Q: Which surface of the target does this binder cover?

A: The target is a carboxypeptidase regulatory-like domain-containing protein from Laceyella. The binder, an antibody Fv, covers several strands and the loops beside them, a patch mixing nonpolar, polar and positively charged side chains. All structures and binding outcomes here are predicted, not measured.

Q: Here is the target sequence: MMRTPTPLILLLCCLLSACGGTAETANPHPSAMPEQASPPKALTDVSGQVLDQLGNPLPGVIVTPIPTGSHPVALPRIVRYTDANGKFTWPVPPGTYDFTFQCNGYLGQRISVDTTKTKAPITVRLMPAK

And the starting binder: VH: QVQLVQSGAEVKKPGSSVKVSCKASGGSFSLSGISWVRQAPGQGLEYLGWIYVDHGYTKYNEKFKGRVTITADKSTSTAYMELSSLRSEDTAVYYCARKSLTFDPSDDTEYWGQGTMVTVSS VL: DVVMTQSPLSLPVTLGQPASISCRSSQSLLFSDGNTYLYWFQQRPGQSPRRLIYKASNRDSGVPDRFSGSGSGTDFTLKISRVEAEDVGVYYCMQGLYLQDTFGQGTKLEIK

Here is the predicted structure of the unmutated complex.
Amino acid sequence: MMRTPTPLILLLCCLLSACGGTAETANPHPSAMPEQASPPKALTDVSGQVLDQLGNPLPGVIVTPIPTGSHPVALPRIVRYTDANGKFTWPVPPGTYDFTFQCNGYLGQRISVDTTKTKAPITVRLMPAK
Amino acid sequence: QVQLVQSGAEVKKPGSSVKVSCKASGGSFSLSGISWVRQAPGQGLEYLGWIYVDHGYTKYNEKFKGRVTITADKSTSTAYMELSSLRSEDTAVYYCARKSLTFDPSDDTEYWGQGTMVTVSS
Amino acid sequence: DVVMTQSPLSLPVTLGQPASISCRSSQSLLFSDGNTYLYWFQQRPGQSPRRLIYKASNRDSGVPDRFSGSGSGTDFTLKISRVEAEDVGVYYCMQGLYLQDTFGQGTKLEIK
């Protein structure tokens, strides 16, 4: 009886309100760094892309590294967000982490990463929470 | 504005537990880190631990390992700190503090609760 | 563990004069994002701590211009250009980069 009334409206609305973060705002990204006292410790990038179940990129996904190793790491208490193409880069100290991915309306994901073993970008798919 | 209201003062016996609440209003509770800090009479500030509210990850000061538990309830916008096996040296004012978890400099804000006096005496 | 060391621990000052508090971290607080995770707090008598400075040099909203933070790496300074009566209290530095936050011992500022 009822047809799906408007696939166009669905596409427009879903992209703008997909996640709880600032969906239209680019990730905070490195600017010119202040030059100073001690050299930074070596970091390695964990990078990847977050997609929905249809393969569309998800902007504004909250990406949080949780250290899982026994050694203390230098990691400020901040989060990063995926950009307009669903991509993220997280510079972290070498070690093991559970990376969590959280987006309003989707089931969260947790991916284990050992930075000494994995260098390739990771692909994360989030399923709707219904 | 953001406001953090803590539960009232408590008097406890050694060996018991205390659970202090910290209710947040204003701002996004789920995009917060909640820290717990204490101050014994006449002493400096001492960090107990913190929680990422959204995913529940906690990190504790190793000095208190096994005695401190930090939790958050998103539905009531309330964080909790429970300290077990209380001793007289745990007598202190306990503070919660909320910090925004963004890179945006305009969102790098931190708010403190009013403090909760916990007195441990026999 | 990161050790935060403040100097002096007691700071008597005359109203209207400048004050300076030093903080040294046992580890660099500079992260690869270009930020330095050093914070300053003020605790007035009988009150909760209040953050004054975040990321080494940024004043929080509502903090008077007479407060300034400087430094990088391991050595940091909080300055009050002209001390007022309301500035009495204890000042703490804190690092927010390693393990968990750690505080300096505190510097008690008094009007002499």
């Amino acid at each position: 009886m009822m047809r799906t009334p408007t696939p166009l409206i669905l596409l427009l609305c879903c992209l703008l309100s997909a996640c709880g973060g600032t969906a239209e705002t680019a990730n905070p990204h490195p600017s010119a760094m202040p030059e100073q006292a001690s050299p930074p410790k070596a970091l390695t990038d964990v990078s990847g892309q977050v997609l929905d179940q249809l393969g569309n990129p998800l902007p504004g996904v909250i990406v949080t590294p949780i250290p899982t190793g026994s050694h203390p790491v230098a990691l400020p208490r901040i989060v990063r967000y995926t950009d307009a193409n669903g991509k993220f880069t997280w510079p972290v100290p070498p070690g093991t982490y559970d990376f969590t991915f959280q987006c309003n309306g989707y089931l969260g994901q947790r991916i284990s990463v050992d930075t000494t073993k994995t260098k390739a970008p990771i692909t994360v798919r989030l399923m709707p929470a219904k | 504005q953001v406001q953090l209201v803590q539960s009232g003062a408590e008097v406890k016996k050694p060996g018991s537990s205390v659970k202090v609440s910290c209710k947040a209003s204003g701002g996004s509770f789920s995009l917060s880190g909640i820290s717990w800090v204490r101050q014994a009479p006449g002493q400096g500030l001492e960090y107990l631990g913190w929680i990422y509210v959204d995913h529940g990850y906690t990190k504790y000061n190793e000095k208190f390992k096994g005695r401190v538990t930090i939790t958050a309830d998103k539905s009531t916008s309330t964080a909790y700190m429970e300290l077990s096996s209380l001793r007289s040296e745990d007598t202190a004012v306990y503070y919660c503090a909320r910090k925004s978890l963004t890179f945006d400099p305009s969102d790098d804000t931190e708010y403190w609760g009013q403090g909760t006096m916990v007195t441990v005496s026999s | 563990d990161v050790v935060m060391t403040q100097s002096p621990l007691s700071l008597p000052v005359t109203l209207g004069q400048p004050a300076s508090i030093s903080c040294r971290s046992s580890q660099s607080l500079l992260f690869s994002d270009g930020n330095t995770y050093l914070y300053w707090f003020q605790q007035r008598p009988g009150q909760s701590p209040r953050r004054l400075i975040y990321k080494a040099s940024n004043r929080d909203s509502g903090v008077p211009d007479r407060f300034s933070g400087s430094g990088s790496g391991t050595d940091f300074t909080l300055k009050i250009s002209r001390v007022e009566a309301e500035d009495v209290g204890v000042y703490y530095c804190m690092q927010g980069l390693y393990l968990q936050d750690t505080f300096g011992q505190g510097t008690k500022l008094e009007i002499k």

How are the residues labelled?

A: HC and LC mark the binder's heavy and light chains, and other residues are the target's. Numbering runs sequentially along each chain, not by an antibody scheme.

Q: Does phenylalanine in place of HC Thr109 weaken or strengthen the association?

A: It is predicted to weaken it greatly. This CDR-H3 threonine has no consistent target contact, and the variant cannot be placed on the target reliably, so contacts offer no explanation. The starting design remains the current lead.

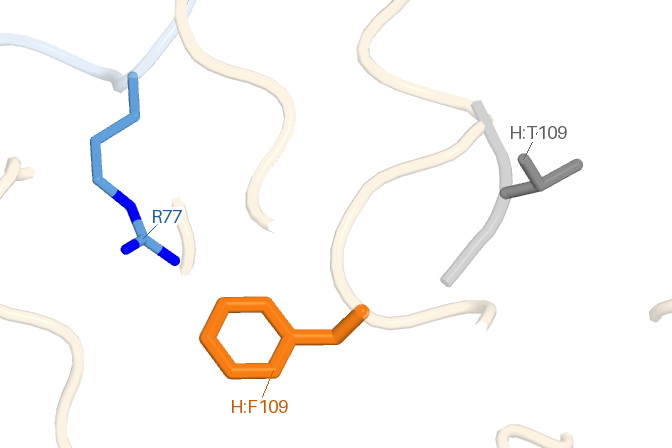
Phenylalanine (orange) in place of HC Thr109 (gray), with target Arg77 (blue) and the variant laid onto the earlier design's pose. These views use one predicted model apiece and draw its polar contacts as dashes; only those that persist from model to model count as bonds in the text.

Q: Which direction does affinity move with valine in place of HC Asp54?

A: Sharply upward, by prediction. Both side chains sit in CDR-H2 against target Gln102, so the gain may come from having a nonpolar group where a carboxylate would be costly to shield from water. This variant becomes the current lead.

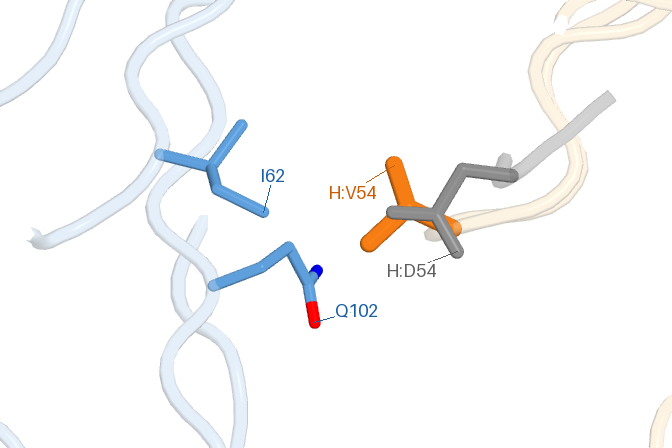
Valine in place of HC Asp54, with target Ile62 and Gln102.

Q: Does tyrosine in place of HC Ser28 make the association less stable?

A: No, computed stability is about the same. Neither residue keeps hold of the target from this CDR-H1 position. New LC contacts with target Leu75 bring no evident benefit, and serine stays.

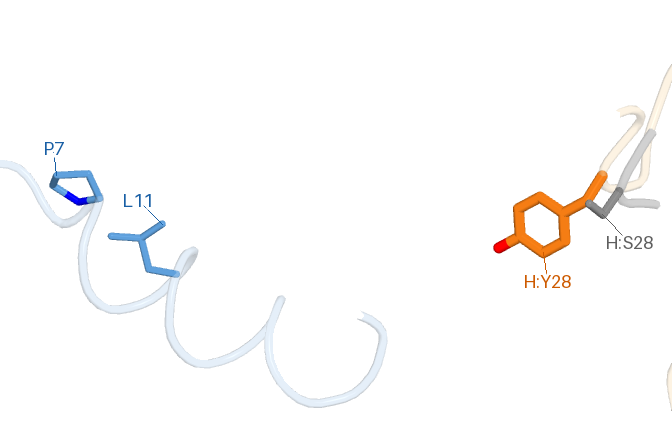
Tyrosine in place of HC Ser28, with target Pro7 and Leu11.

Q: Would glutamine in place of HC Trp50 hurt how the binder sticks?

A: Yes, it's predicted to hurt. The CDR-H2 tryptophan lies against target Arg77. Glutamine keeps that contact and adds a hydrogen bond, but apparently cannot replace a broad aromatic face, a favorable partner for arginine's positive charge.

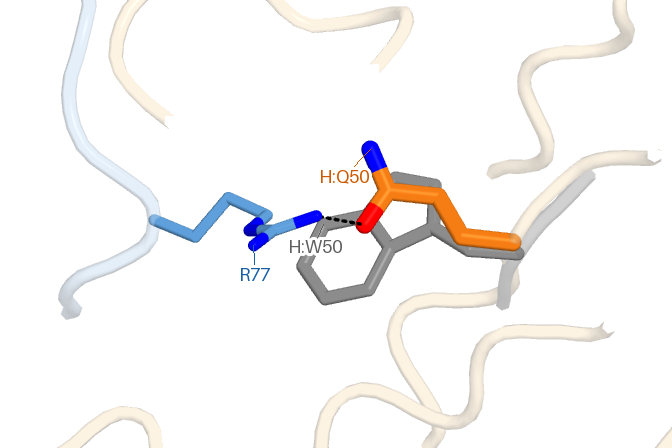
Glutamine in place of HC Trp50, with target Arg77.

Q: Does tryptophan in place of HC Leu31 weaken or strengthen binding?

A: It weakens predicted binding considerably. The CDR-H1 leucine only grazes target Ile62, whereas tryptophan presses on Ile62 and Gln102 and hydrogen-bonds to Asn104. The binder also shifts, suggesting that so large a ring fits only by disturbing the wider interface.

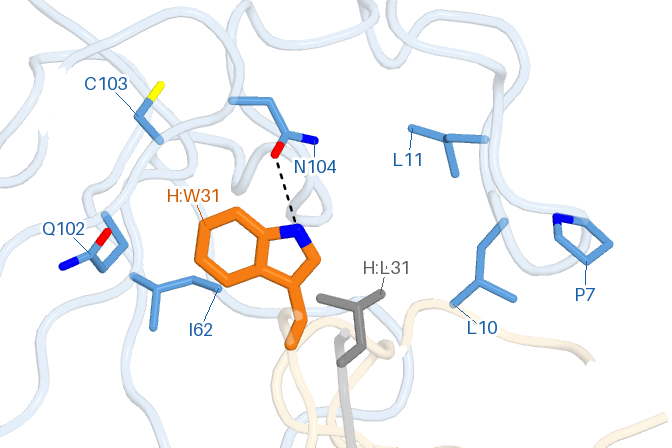
Tryptophan in place of HC Leu31, with target residues including Ile62, Gln102 and Asn104.

Q: Which way does affinity go with glutamate in place of HC Trp50?

A: Downward, in the prediction. Glutamate still touches target Arg77 and forms a salt bridge with it. However, the binder moves, HC Tyr52 loses target Thr64, and the positive HC Lys99 comes close to Arg77. Neither polar replacement seems to make up for the ring, so tryptophan stays.

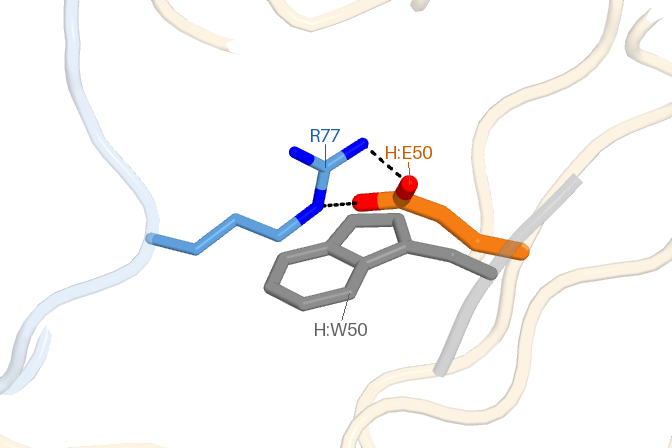
Glutamate in place of HC Trp50, with target Arg77.

Q: Does tyrosine in place of HC Leu101 make the complex less stable?

A: Yes, the modelled complex is less stable. Like the CDR-H3 leucine, tyrosine rests on target Val79, and it adds a backbone hydrogen bond with Tyr81. The pose changes, though, perhaps because the longer, rigid side chain is harder to accommodate.

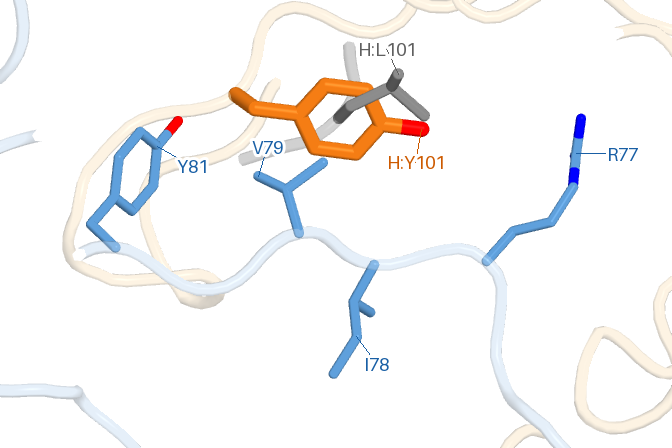
Tyrosine in place of HC Leu101, with target Arg77, Ile78, Val79 and Tyr81.

Q: Would phenylalanine in place of LC Tyr98 hurt binding?

A: No, no real effect is expected. Either ring in CDR-L3 covers target Val73 and Ala74, so the hydroxyl looks dispensable against these nonpolar residues. The current lead keeps tyrosine.

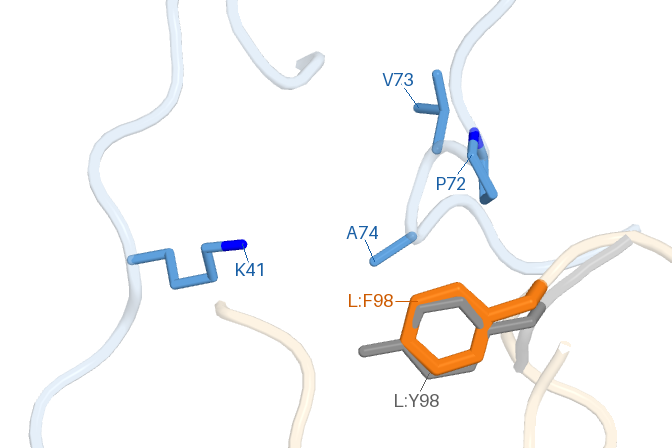
Phenylalanine in place of LC Tyr98, with target Lys41, Pro72, Val73 and Ala74.

Q: Does lysine in place of HC Tyr57 weaken or strengthen the association?

A: It weakens it, as modelled. Lysine preserves this CDR-H2 position's contact with target Ile66 and reaches Thr100, but brings a positive charge near Arg110, and the binder shifts. Repulsion is a plausible cause.

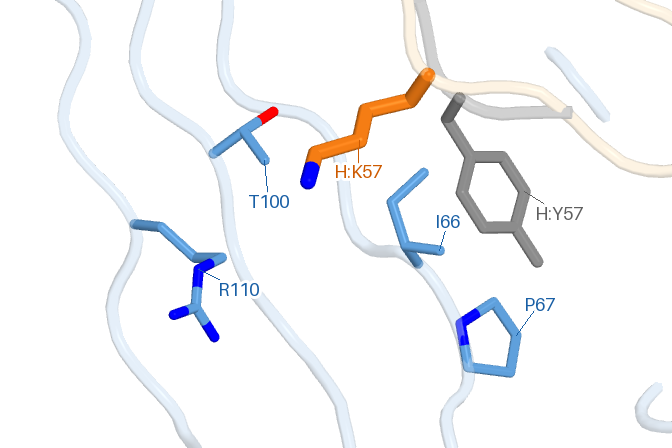
Lysine in place of HC Tyr57, with target Ile66, Pro67, Thr100 and Arg110.

Q: Where does affinity move with valine in place of HC Tyr57?

A: Predicted affinity stays about level. Valine also meets target Ile66, while the pose adjusts and HC Lys59 gains a hydrogen bond to the backbone of target Pro67. An uncharged, hydrophobic contact appears sufficient here, with or without a ring. The mutation is not carried forward.

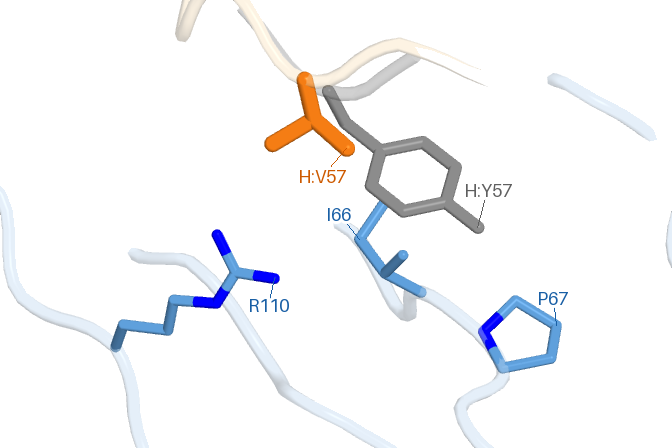
Valine in place of HC Tyr57, with target Ile66, Pro67 and Arg110.

Q: Does serine in place of HC Leu101 make the association less stable?

A: Yes, far less stable by prediction. Serine gives up leucine's contact with target Val79, only skims Arg77 and Ile78, and leaves the binder seated differently. Together with the tyrosine round, this suggests a need for a medium-sized hydrophobic side chain, and leucine stays.

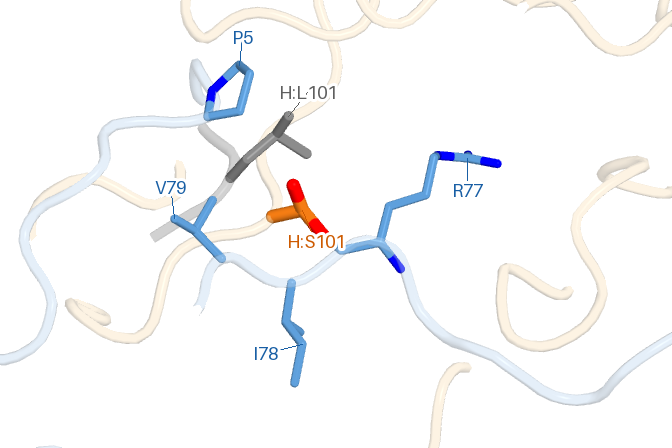
Serine in place of HC Leu101, with target Pro5, Arg77, Ile78 and Val79.

Q: Would glycine in place of LC Asp101 hurt how the binder sticks?

A: No, the prediction shows little effect. The CDR-L3 aspartate forms a salt bridge with target Arg77, which glycine hardly reaches. The bridge may contribute little overall, or a new contact between HC Tyr52 and target Val79 may compensate. Aspartate is retained.

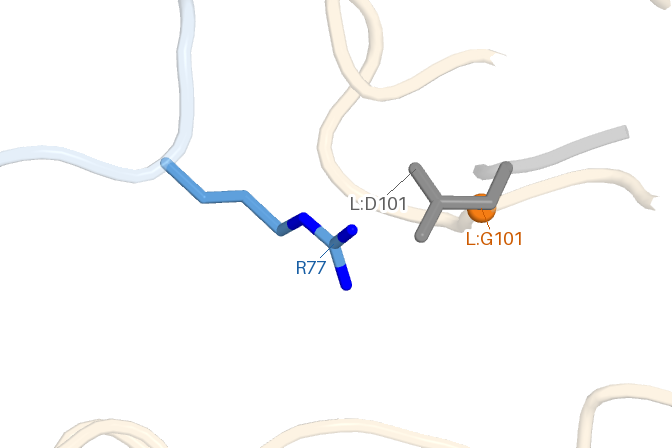
Glycine in place of LC Asp101, with target Arg77.

Q: Does aspartate in place of HC Phe103 weaken or strengthen binding?

A: It strengthens predicted binding. In the current lead, this CDR-H3 phenylalanine leans on target Pro28 and Tyr81, while aspartate lies against Ile78 instead. The smaller residue may let the loop settle better, though the contacts alone don't explain the gain. This variant becomes the current lead, with HC Val54 still in it.

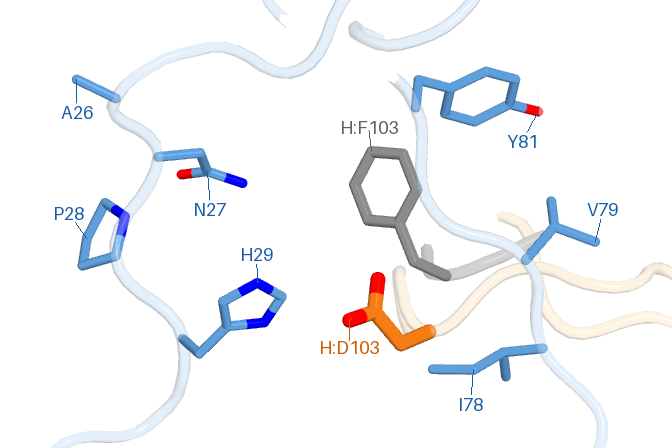
Aspartate in place of HC Phe103, with target residues including Pro28, Ile78 and Tyr81.

Q: Which direction does affinity move with glutamate in place of HC Asp107?

A: Computed affinity essentially stays put. The mutation lengthens a CDR-H3 side chain without changing its charge, and neither version makes lasting contact with the target. It is not kept.

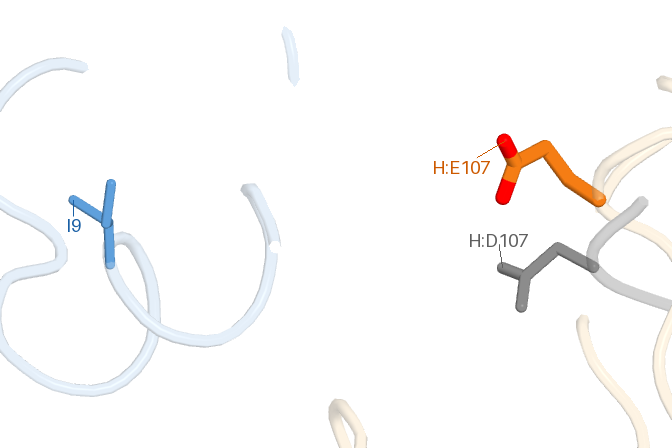
Glutamate in place of HC Asp107, with target Ile9.

Q: Does aspartate in place of LC Phe31 make the complex less stable?

A: Yes, it is expected to. The CDR-L1 phenylalanine spans target Leu43, Ala74 and Pro76, while aspartate reaches only Pro76. HC Leu31 also loses target Ile62. A short, charged side chain is probably a poor cover for that nonpolar patch, so phenylalanine remains.

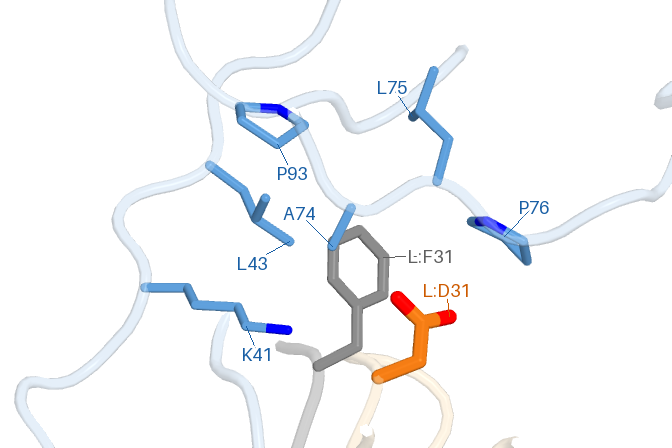
Aspartate in place of LC Phe31, with target residues including Leu43, Ala74 and Pro76.

Q: Would phenylalanine in place of HC Leu31 hurt binding?

A: No, modelled binding is much the same. Phenylalanine keeps leucine's contact with target Ile62 and adds Gly21. The site seems to tolerate one ring better than tryptophan's two, although that round used an earlier lead. Leucine stays.

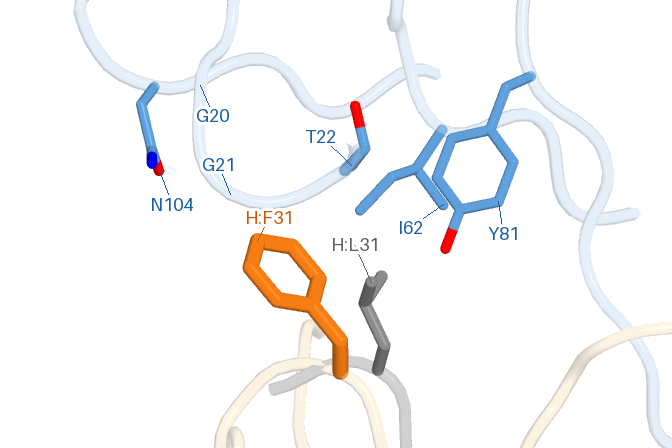
Phenylalanine in place of HC Leu31, with target residues including Gly21 and Ile62.

Q: On the current lead, does phenylalanine in place of HC Thr109 weaken or strengthen the association?

A: It is predicted to strengthen it, and the mutation is kept. Threonine has no regular target contact and phenylalanine only brushes Arg77, but HC Lys99 now rests against that arginine and hydrogen-bonds to its backbone, while LC Leu99 loses target Pro67. The benefit may therefore be indirect, through the shape of CDR-H3. The same mutation fares far worse in the starting design, so its effect appears to depend on HC Val54, HC Asp103 or both.

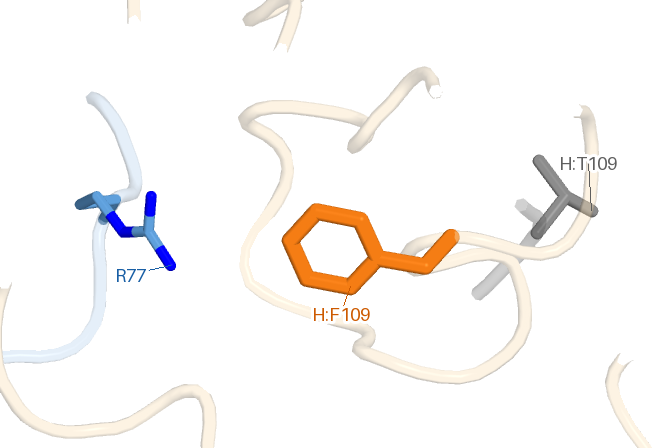
Phenylalanine in place of HC Thr109, with target Arg77 and the old binder laid onto the new pose.

Q: Which design ranks highest overall?

A: The one with valine in place of HC Asp54, aspartate in place of HC Phe103 and phenylalanine in place of HC Thr109. It is predicted to bind far better than the start, with a confidently modelled interface.

Its sequence is: VH: QVQLVQSGAEVKKPGSSVKVSCKASGGSFSLSGISWVRQAPGQGLEYLGWIYVVHGYTKYNEKFKGRVTITADKSTSTAYMELSSLRSEDTAVYYCARKSLTDDPSDDFEYWGQGTMVTVSS VL: DVVMTQSPLSLPVTLGQPASISCRSSQSLLFSDGNTYLYWFQQRPGQSPRRLIYKASNRDSGVPDRFSGSGSGTDFTLKISRVEAEDVGVYYCMQGLYLQDTFGQGTKLEIK

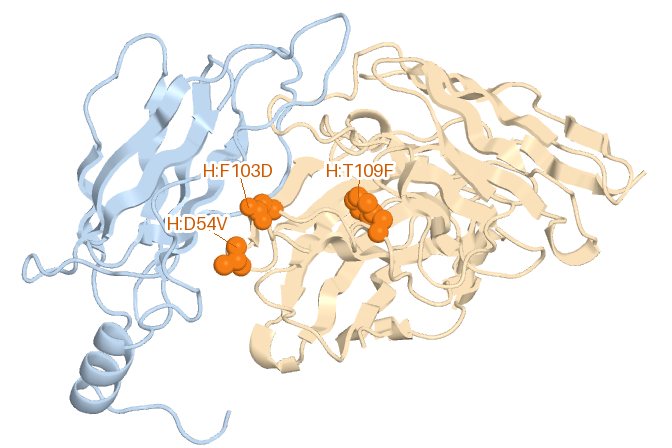
The whole final complex, with the target pale blue, the binder pale orange and side chains that differ from the start as orange spheres.

Q: What does this target want from a binder?

A: The predictions favor aromatic and hydrophobic contacts around the loop carrying target Arg77. That means HC Trp50 against the arginine, a medium-sized nonpolar residue like HC Leu101 on target Val79, and a ring like LC Phe31 over target Leu43, Ala74 and Pro76. HC Leu101 and LC Leu97 also form backbone hydrogen bonds with that loop.

On the strands, they favor uncharged partners: valine at HC 54 by target Ile62 and Gln102, leucine or phenylalanine at HC 31, and tyrosine or valine at HC 57 on target Ile66. In CDR-H3 they prefer aspartate at HC 103, and phenylalanine at HC 109 once the other two mutations are present.

They disfavor lysine near target Arg110, tryptophan at HC 31, serine or tyrosine at HC 101, and polar replacements for the rings at HC 50 and LC 31. Preserving the fit appears to matter more here than adding a hydrogen bond or salt bridge.